Side chain substitutions in a minibinder against a four helix bundle protein

The target was a four helix bundle protein from Bacteroidota, possibly one domain of a larger chain.

Target sequence: MRDYKKLDVWKKSHELNMFIKKEIATKFPKEERFELTSQLTRASLSIPLNIVEGCGRFTDKDFAHFIDTALGSTNEIDYCCLCASELNYISEE

Starting binder, 65 residues: MKKEEIKEELIKKIKKYDKKWQETKKKIANKDYDKDIKEEAARDYTFYVKFNLKYAKVRAEEKEE

Backbone model:
């Protein structure tokens, strides 16, 4: 078992989650509340949560499995941000 | 590619995106941005986290060997 608070990868994923919530998702229109905004914020939260879950497991193999799930969420964030960019939700003019 | 080469590549990418993120944080804090700074920041930091996750996975797999 690992202490997730001591992991740099958890600290970095927590910072990403907070940045997405505070600086990106807040710019989306209300029409996206249960669509793109929900998908983006869920994916952003999933990364640190999967690290925490993996840290509670007894084997390094189980830990790596949860890291794989977190990796999938990074791709989901990237796609949601691409959509938001093309819809001009996050552009600073 | 051997595990040592994979780790070396991941470290290079982590350092690259760490630098990009630190530069972007300074621009945001100083309100010194151009038009797409938050999109750039989101992409760069997501990649930073992605490569850190890949590195953590490789390290966990080493312990299984």
């Amino acid at each position: 078992m690992r202490d997730y608070k001591k992991l740099d990868v958890w600290k970095k994923s927590h910072e990403l989650n907070m940045f997405i919530k505070k600086e990106i998702a807040t710019k989306f229109p209300k029409e996206e509340r249960f669509e793109l905004t929900s998908q983006l914020t869920r994916a952003s939260l999933s990364i640190p949560l999967n690290i925490v879950e993996g840290c509670g497991r007894f084997t390094d193999k189980d830990f790596a499995h949860f890291i794989d799930t977190a990796l999938g969420s990074t791709n989901e964030i990237d796609y949601c941000c691409l959509c938001a960019s093309e819809l001009n939700y996050i552009s600073e003019e | 590619m051997k595990k040592e080469e994979i780790k070396e590549e991941l470290i290079k990418k982590i350092k690259k995106y760490d630098k990009k993120w630190q530069e972007t944080k300074k621009k945001i804090a100083n309100k010194d941005y151009d038009k797409d700074i938050k999109e750039e920041a989101a992409r760069d930091y997501t990649f930073y986290v992605k490569f850190n996750l890949k590195y953590a996975k490789v390290r966990a797999e080493e312990k299984e060997e």

The site was a largely helical surface with nonpolar residues such as V9, L16, F19, I24 and L71 among charged ones such as K12, E23 and D68. The binder met it mainly through its second helix. Every structure and binding outcome here was computed, not measured. Each trial modified the incumbent, the best design so far, and was compared with it.

Trial 1 substituted K to Q at position 38 and A to Y at position 42. The variant was predicted to bind less avidly than the incumbent. Glutamine gave up the lysine's salt bridges to target E23 and E92 and only grazed the surface. Tyrosine kept target I24 and added C81, but nearby binder contacts shifted. Either substitution could have been responsible.

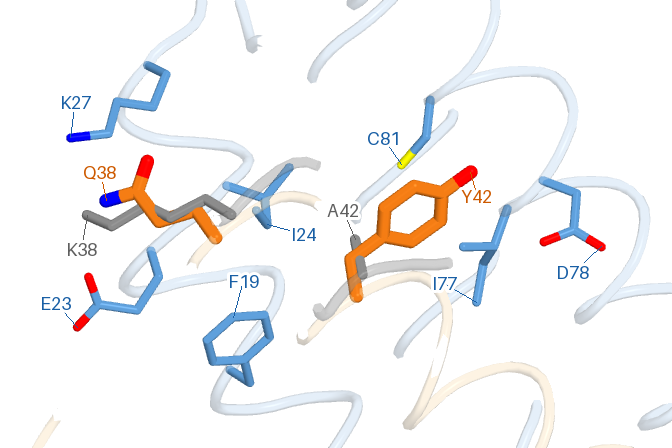
Positions 38 (K to Q) and 42 (A to Y) near target F19, E23, I24 and C81, with old side chains gray, new ones orange and target residues blue. In every panel, a dashed line is a polar contact in that particular model; some don't hold up in repeat predictions, and the text doesn't count them.

Trial 2, R to E at position 43 and L to M at position 53, appeared to impair modelled binding severely. Leucine had nestled among target V9, I47, I51, I67, A70 and L71, and methionine lost I51 and I67, suggesting that a branched shape fitted better. Glutamate, however, also replaced an arginine near target D78, possibly adding repulsion.

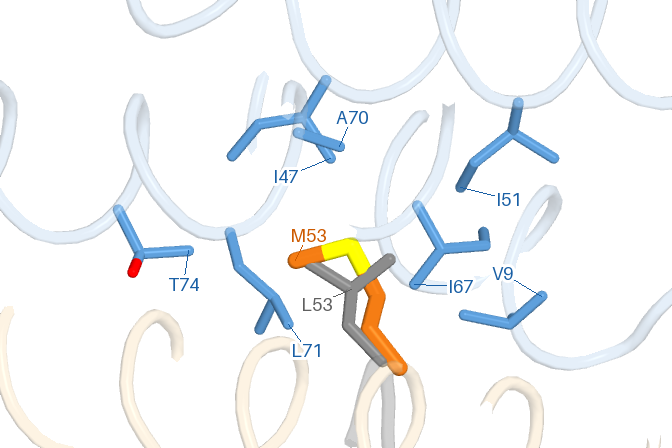
L to M at position 53, with target V9, I47, I51, I67, A70 and L71.

Trial 3 changed Y to D at position 45 and L to E at position 53. Predicted affinity fell sharply. No reliable pose emerged, so the new contacts were unknown. Tyrosine had lain against target K12, E15 and L16, and leucine in a nonpolar pocket. Burying acids at either place would probably be costly.

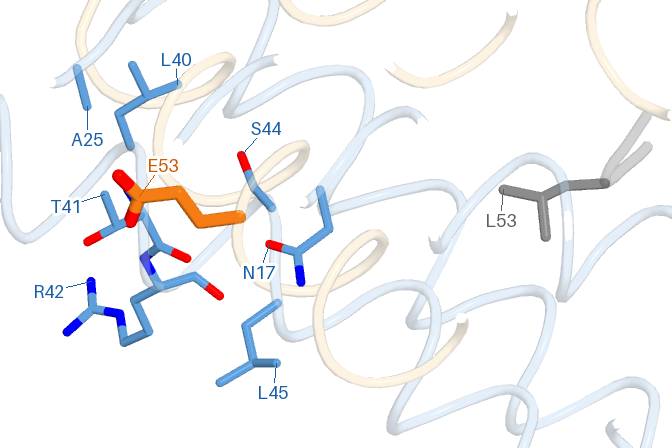
L to E at position 53, with the variant laid onto the earlier design's pose and target N17, L40, T41, R42 and S44 drawn.

Trial 4, W to A at position 21 and Y to F at position 45, gave a variant predicted to bind about as well as the incumbent. Alanine lost the first helix tryptophan's contacts with target E15 and F19. Phenylalanine could not make tyrosine's hydrogen bonds to target K12 and E15, but rested on E15, L16 and F19. Those bonds seemed dispensable.

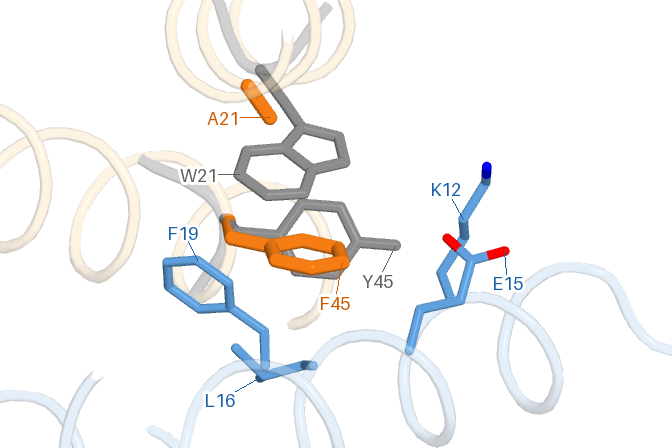
Y to F at position 45 and W to A at position 21, with target K12, E15, L16 and F19.

Trial 5 paired W to A at position 21 with A to L at position 42, and appeared to have no effect on modelled binding. Leucine reached beyond target I24 to I20 and C81, while the tryptophan's contacts vanished and binder T46 lost target T74 and I77. Gains and losses may have cancelled.

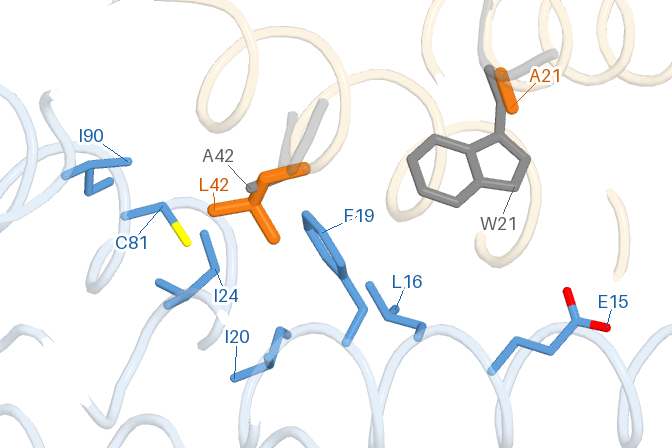
A to L at position 42 and W to A at position 21, with target E15, F19, I20, I24 and C81.

Trial 6 made I to V at position 37 and Y to M at position 45. Predicted affinity was maintained. Isoleucine had only brushed target E92, so valine had little to lose. Methionine covered target E15, L16 and F19 as phenylalanine had, suggesting that this patch needed nonpolar bulk but not necessarily a ring.

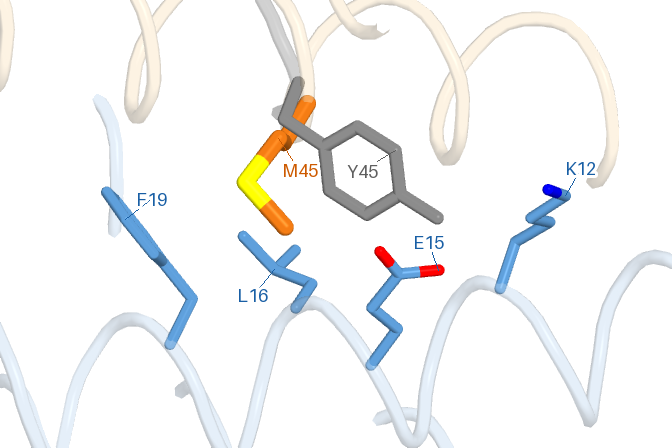
Y to M at position 45, with target K12, E15, L16 and F19.

Trial 7 combined W to A at position 21 with K to G at position 35. The variant was expected to bind much like the incumbent. The binder's loop lost its backbone hydrogen bond to target E92, leaving glycine just within reach of I90 and S91. Neither that bond nor the tryptophan looked essential.

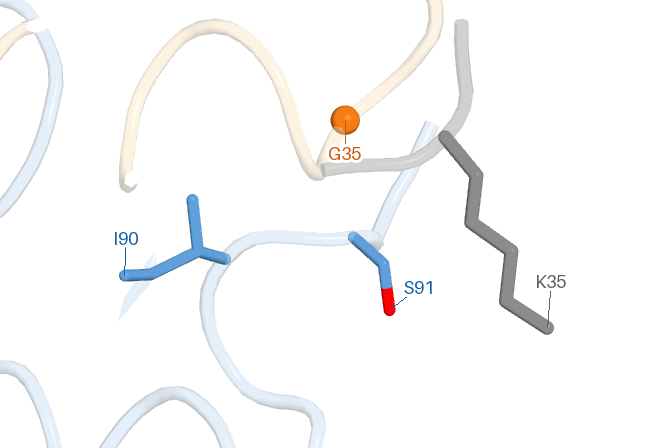
K to G at position 35 near target I90 and S91, with the old binder laid onto the new pose.

Trial 8, Y to H at position 48 and K to L at position 57, appeared to leave modelled binding unchanged. Histidine leaned on target K12 as tyrosine had. Leucine traded a salt bridge with target D68 for contact with A64, perhaps an even exchange.

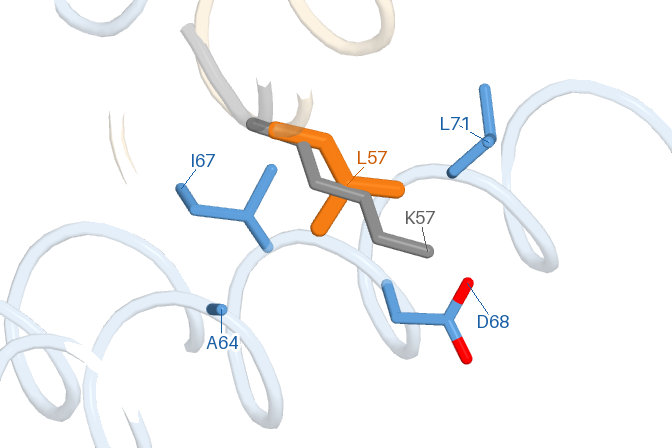
K to L at position 57, with target A64, I67, D68 and L71.

Trial 9 substituted K to H at position 38 and L to W at position 53. Predicted affinity dropped steeply. The complex could not be modelled with confidence. Tryptophan was plausibly too large for leucine's pocket, and histidine was unlikely to preserve lysine's salt bridges. Each replacement of binder L53 had now accompanied a large loss, though never alone.

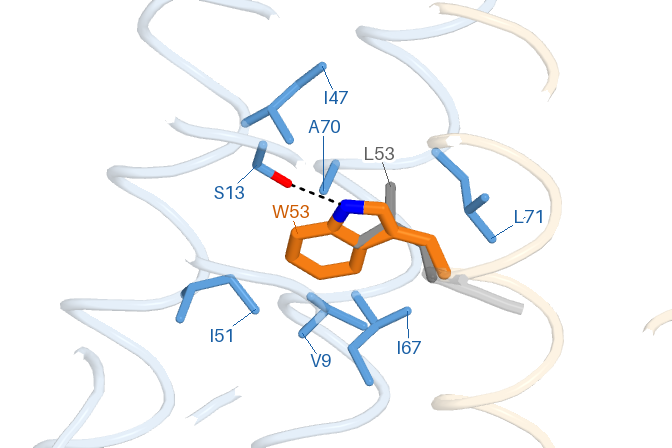
L to W at position 53, with target V9, I47, I51, I67, A70 and L71.

Trial 10 changed K to S at position 50 and K to F at position 54, and the variant was expected to bind about as avidly as the incumbent. Serine kept target T74 but lost a hydrogen bond to N75. Phenylalanine took over the contact with target L71, its ring finding no new partner.

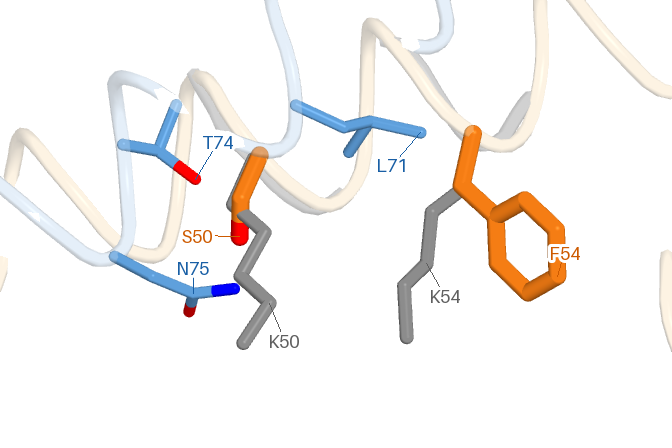
K to S at position 50 and K to F at position 54, with target L71, T74 and N75.

Trial 11, K to L at position 38 and K to A at position 63, appeared to improve modelled binding, and both were carried forward. Lysine 38 had paired with target E23 and E92 but sat close to the positive K27. Leucine instead lay against target F19, I24 and K27. Alanine 63 kept target D60 while removing a positive charge near R2. Less repulsion and better nonpolar packing probably helped, the latter being something glutamine had not supplied in trial 1, but neither substitution was isolated.

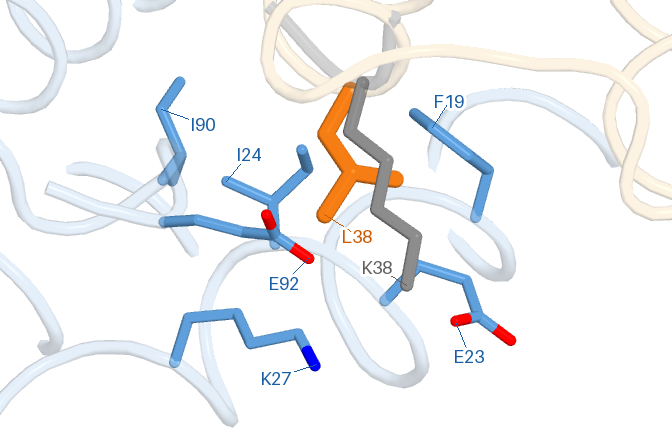
K to L at position 38, with target F19, E23, I24, K27 and E92.

Trial 12 made Y to F at position 45 and N to M at position 52. Predicted affinity increased, and this variant became the incumbent. Phenylalanine added target E15 to the L16 and F19 that tyrosine had by then been touching. Asparagine had met only target V9, whereas the longer, nonpolar methionine spanned D8, V9 and K12. The neutral result of trial 4 hinted that methionine mattered more, though the background differed.

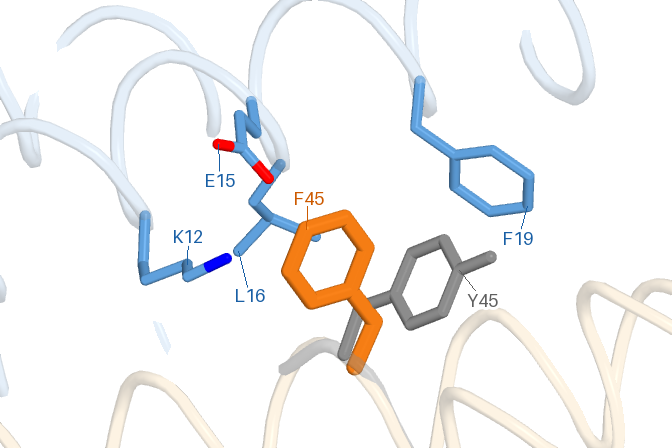
Y to F at position 45, with target K12, E15, L16 and F19.

Trial 13, D to N at position 34 and A to Y at position 56, gave a variant expected to bind about as well as the incumbent. Position 34 remained marginal, beside target E92. Alanine had scarcely reached target V9 and F63, while tyrosine pressed against both, added L7 and hydrogen bonded to the D8 backbone. The contacts did not explain the lack of gain.

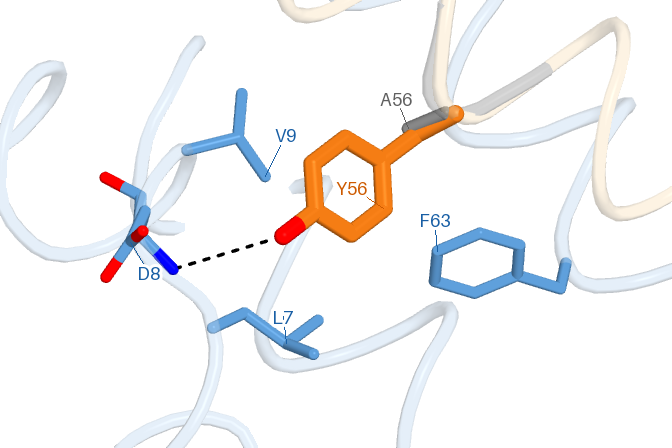
A to Y at position 56, with target L7, D8, V9 and F63.

Trial 14 paired E to D at position 39 with A to L at position 60, and appeared to impair modelled binding. The shorter acid kept its hydrogen bond to target S85, and leucine added target D60 and A64 to F63. Elsewhere, binder L38 lost target I90 and binder R43 lost its salt bridge to target D78. Either substitution may have nudged the helix out of position.

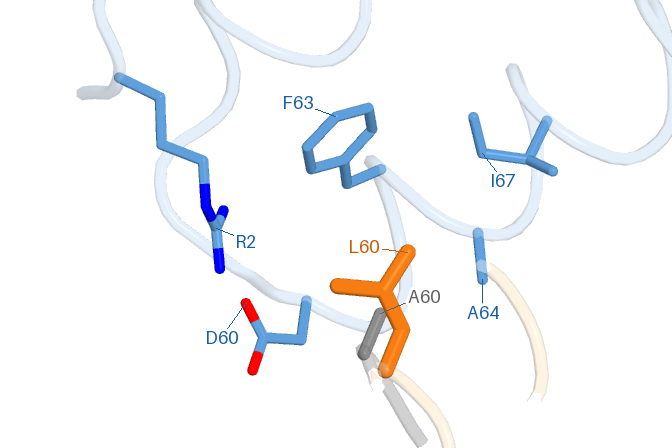
A to L at position 60, with target D60, F63, A64 and I67.

Trial 15 changed Y to D at position 48 and E to Q at position 65. Predicted affinity held steady. Aspartate replaced packing against target K12 with a salt bridge, and binder D18 formed one to K12 too, perhaps offsetting the lost ring. Position 65 made no lasting contact either way.

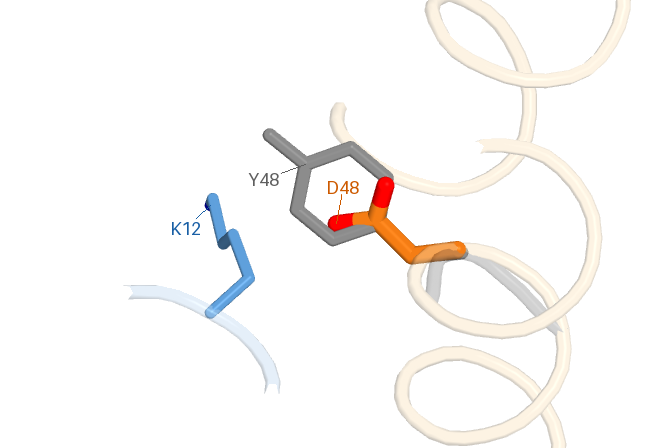
Y to D at position 48, with target K12.

Trial 16 substituted V to A at position 49 and E to G at position 64. The variant was predicted to bind less avidly than the incumbent. Valine had filled the space by target K12, S13 and L16, whereas alanine only skimmed L16. Glycine lost glutamate's hydrogen bonds to the backbone of target D60 and K61. Either loss could have mattered.

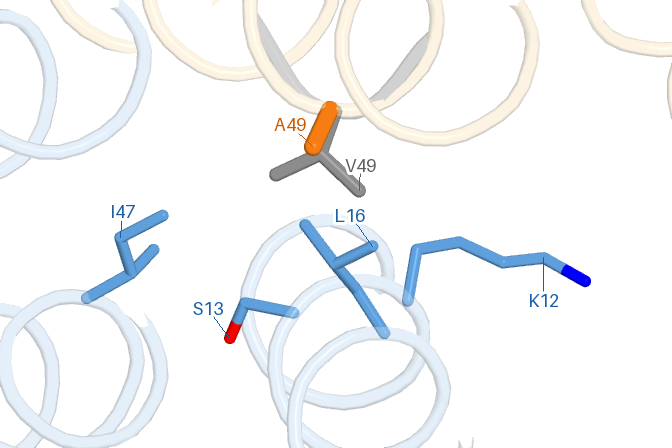
V to A at position 49, with target K12, S13, L16 and I47.

Trial 17, K to G at position 35 and A to Y at position 56, appeared to have no effect on modelled binding. Glycine again lost the backbone bond to target E92, and tyrosine again reached target L7, V9 and F63, echoing the neutral trials 7 and 13.

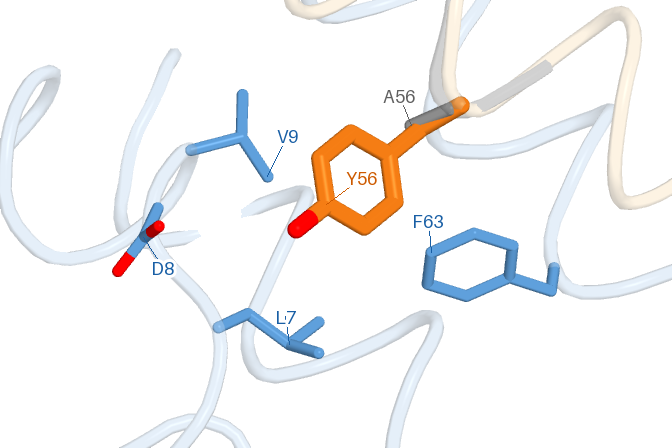
A to Y at position 56, beside target L7, D8, V9 and F63.

The best design came from trial 12 and carried L38, F45, M52 and A63. It had a confidently modelled interface and was predicted to bind far better than the starting binder.

Final sequence: MKKEEIKEELIKKIKKYDKKWQETKKKIANKDYDKDILEEAARDFTFYVKFMLKYAKVRAEEAEE

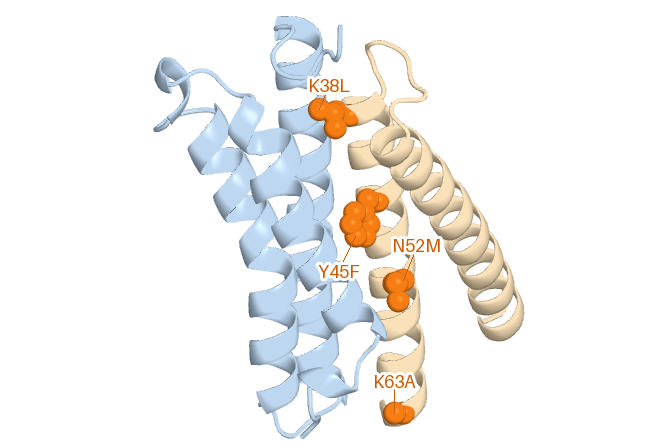
The final complex, with the target pale blue, the binder pale orange and side chains differing from the start as orange spheres.

For this target, the predictions favored a nonpolar stripe along the binder's second helix, though paired substitutions left each position's share uncertain. That meant leucine at 53 among target V9, I51, I67 and L71, valine at 49 beside L16, phenylalanine or similar bulk at 45 over L16 and F19, leucine at 38 by I24, and methionine at 52 by V9. They also favored avoiding positive charges near target K27 and R2. Binder positions 21, 35, 48, 50, 54, 56 and 57 tolerated the changes tried. Replacing leucine 53, putting an acid at 45, trimming 49 and 64, or introducing tyrosine at 42, aspartate at 39 or leucine at 60 all accompanied predicted losses, and extra contacts alone did not ensure a gain.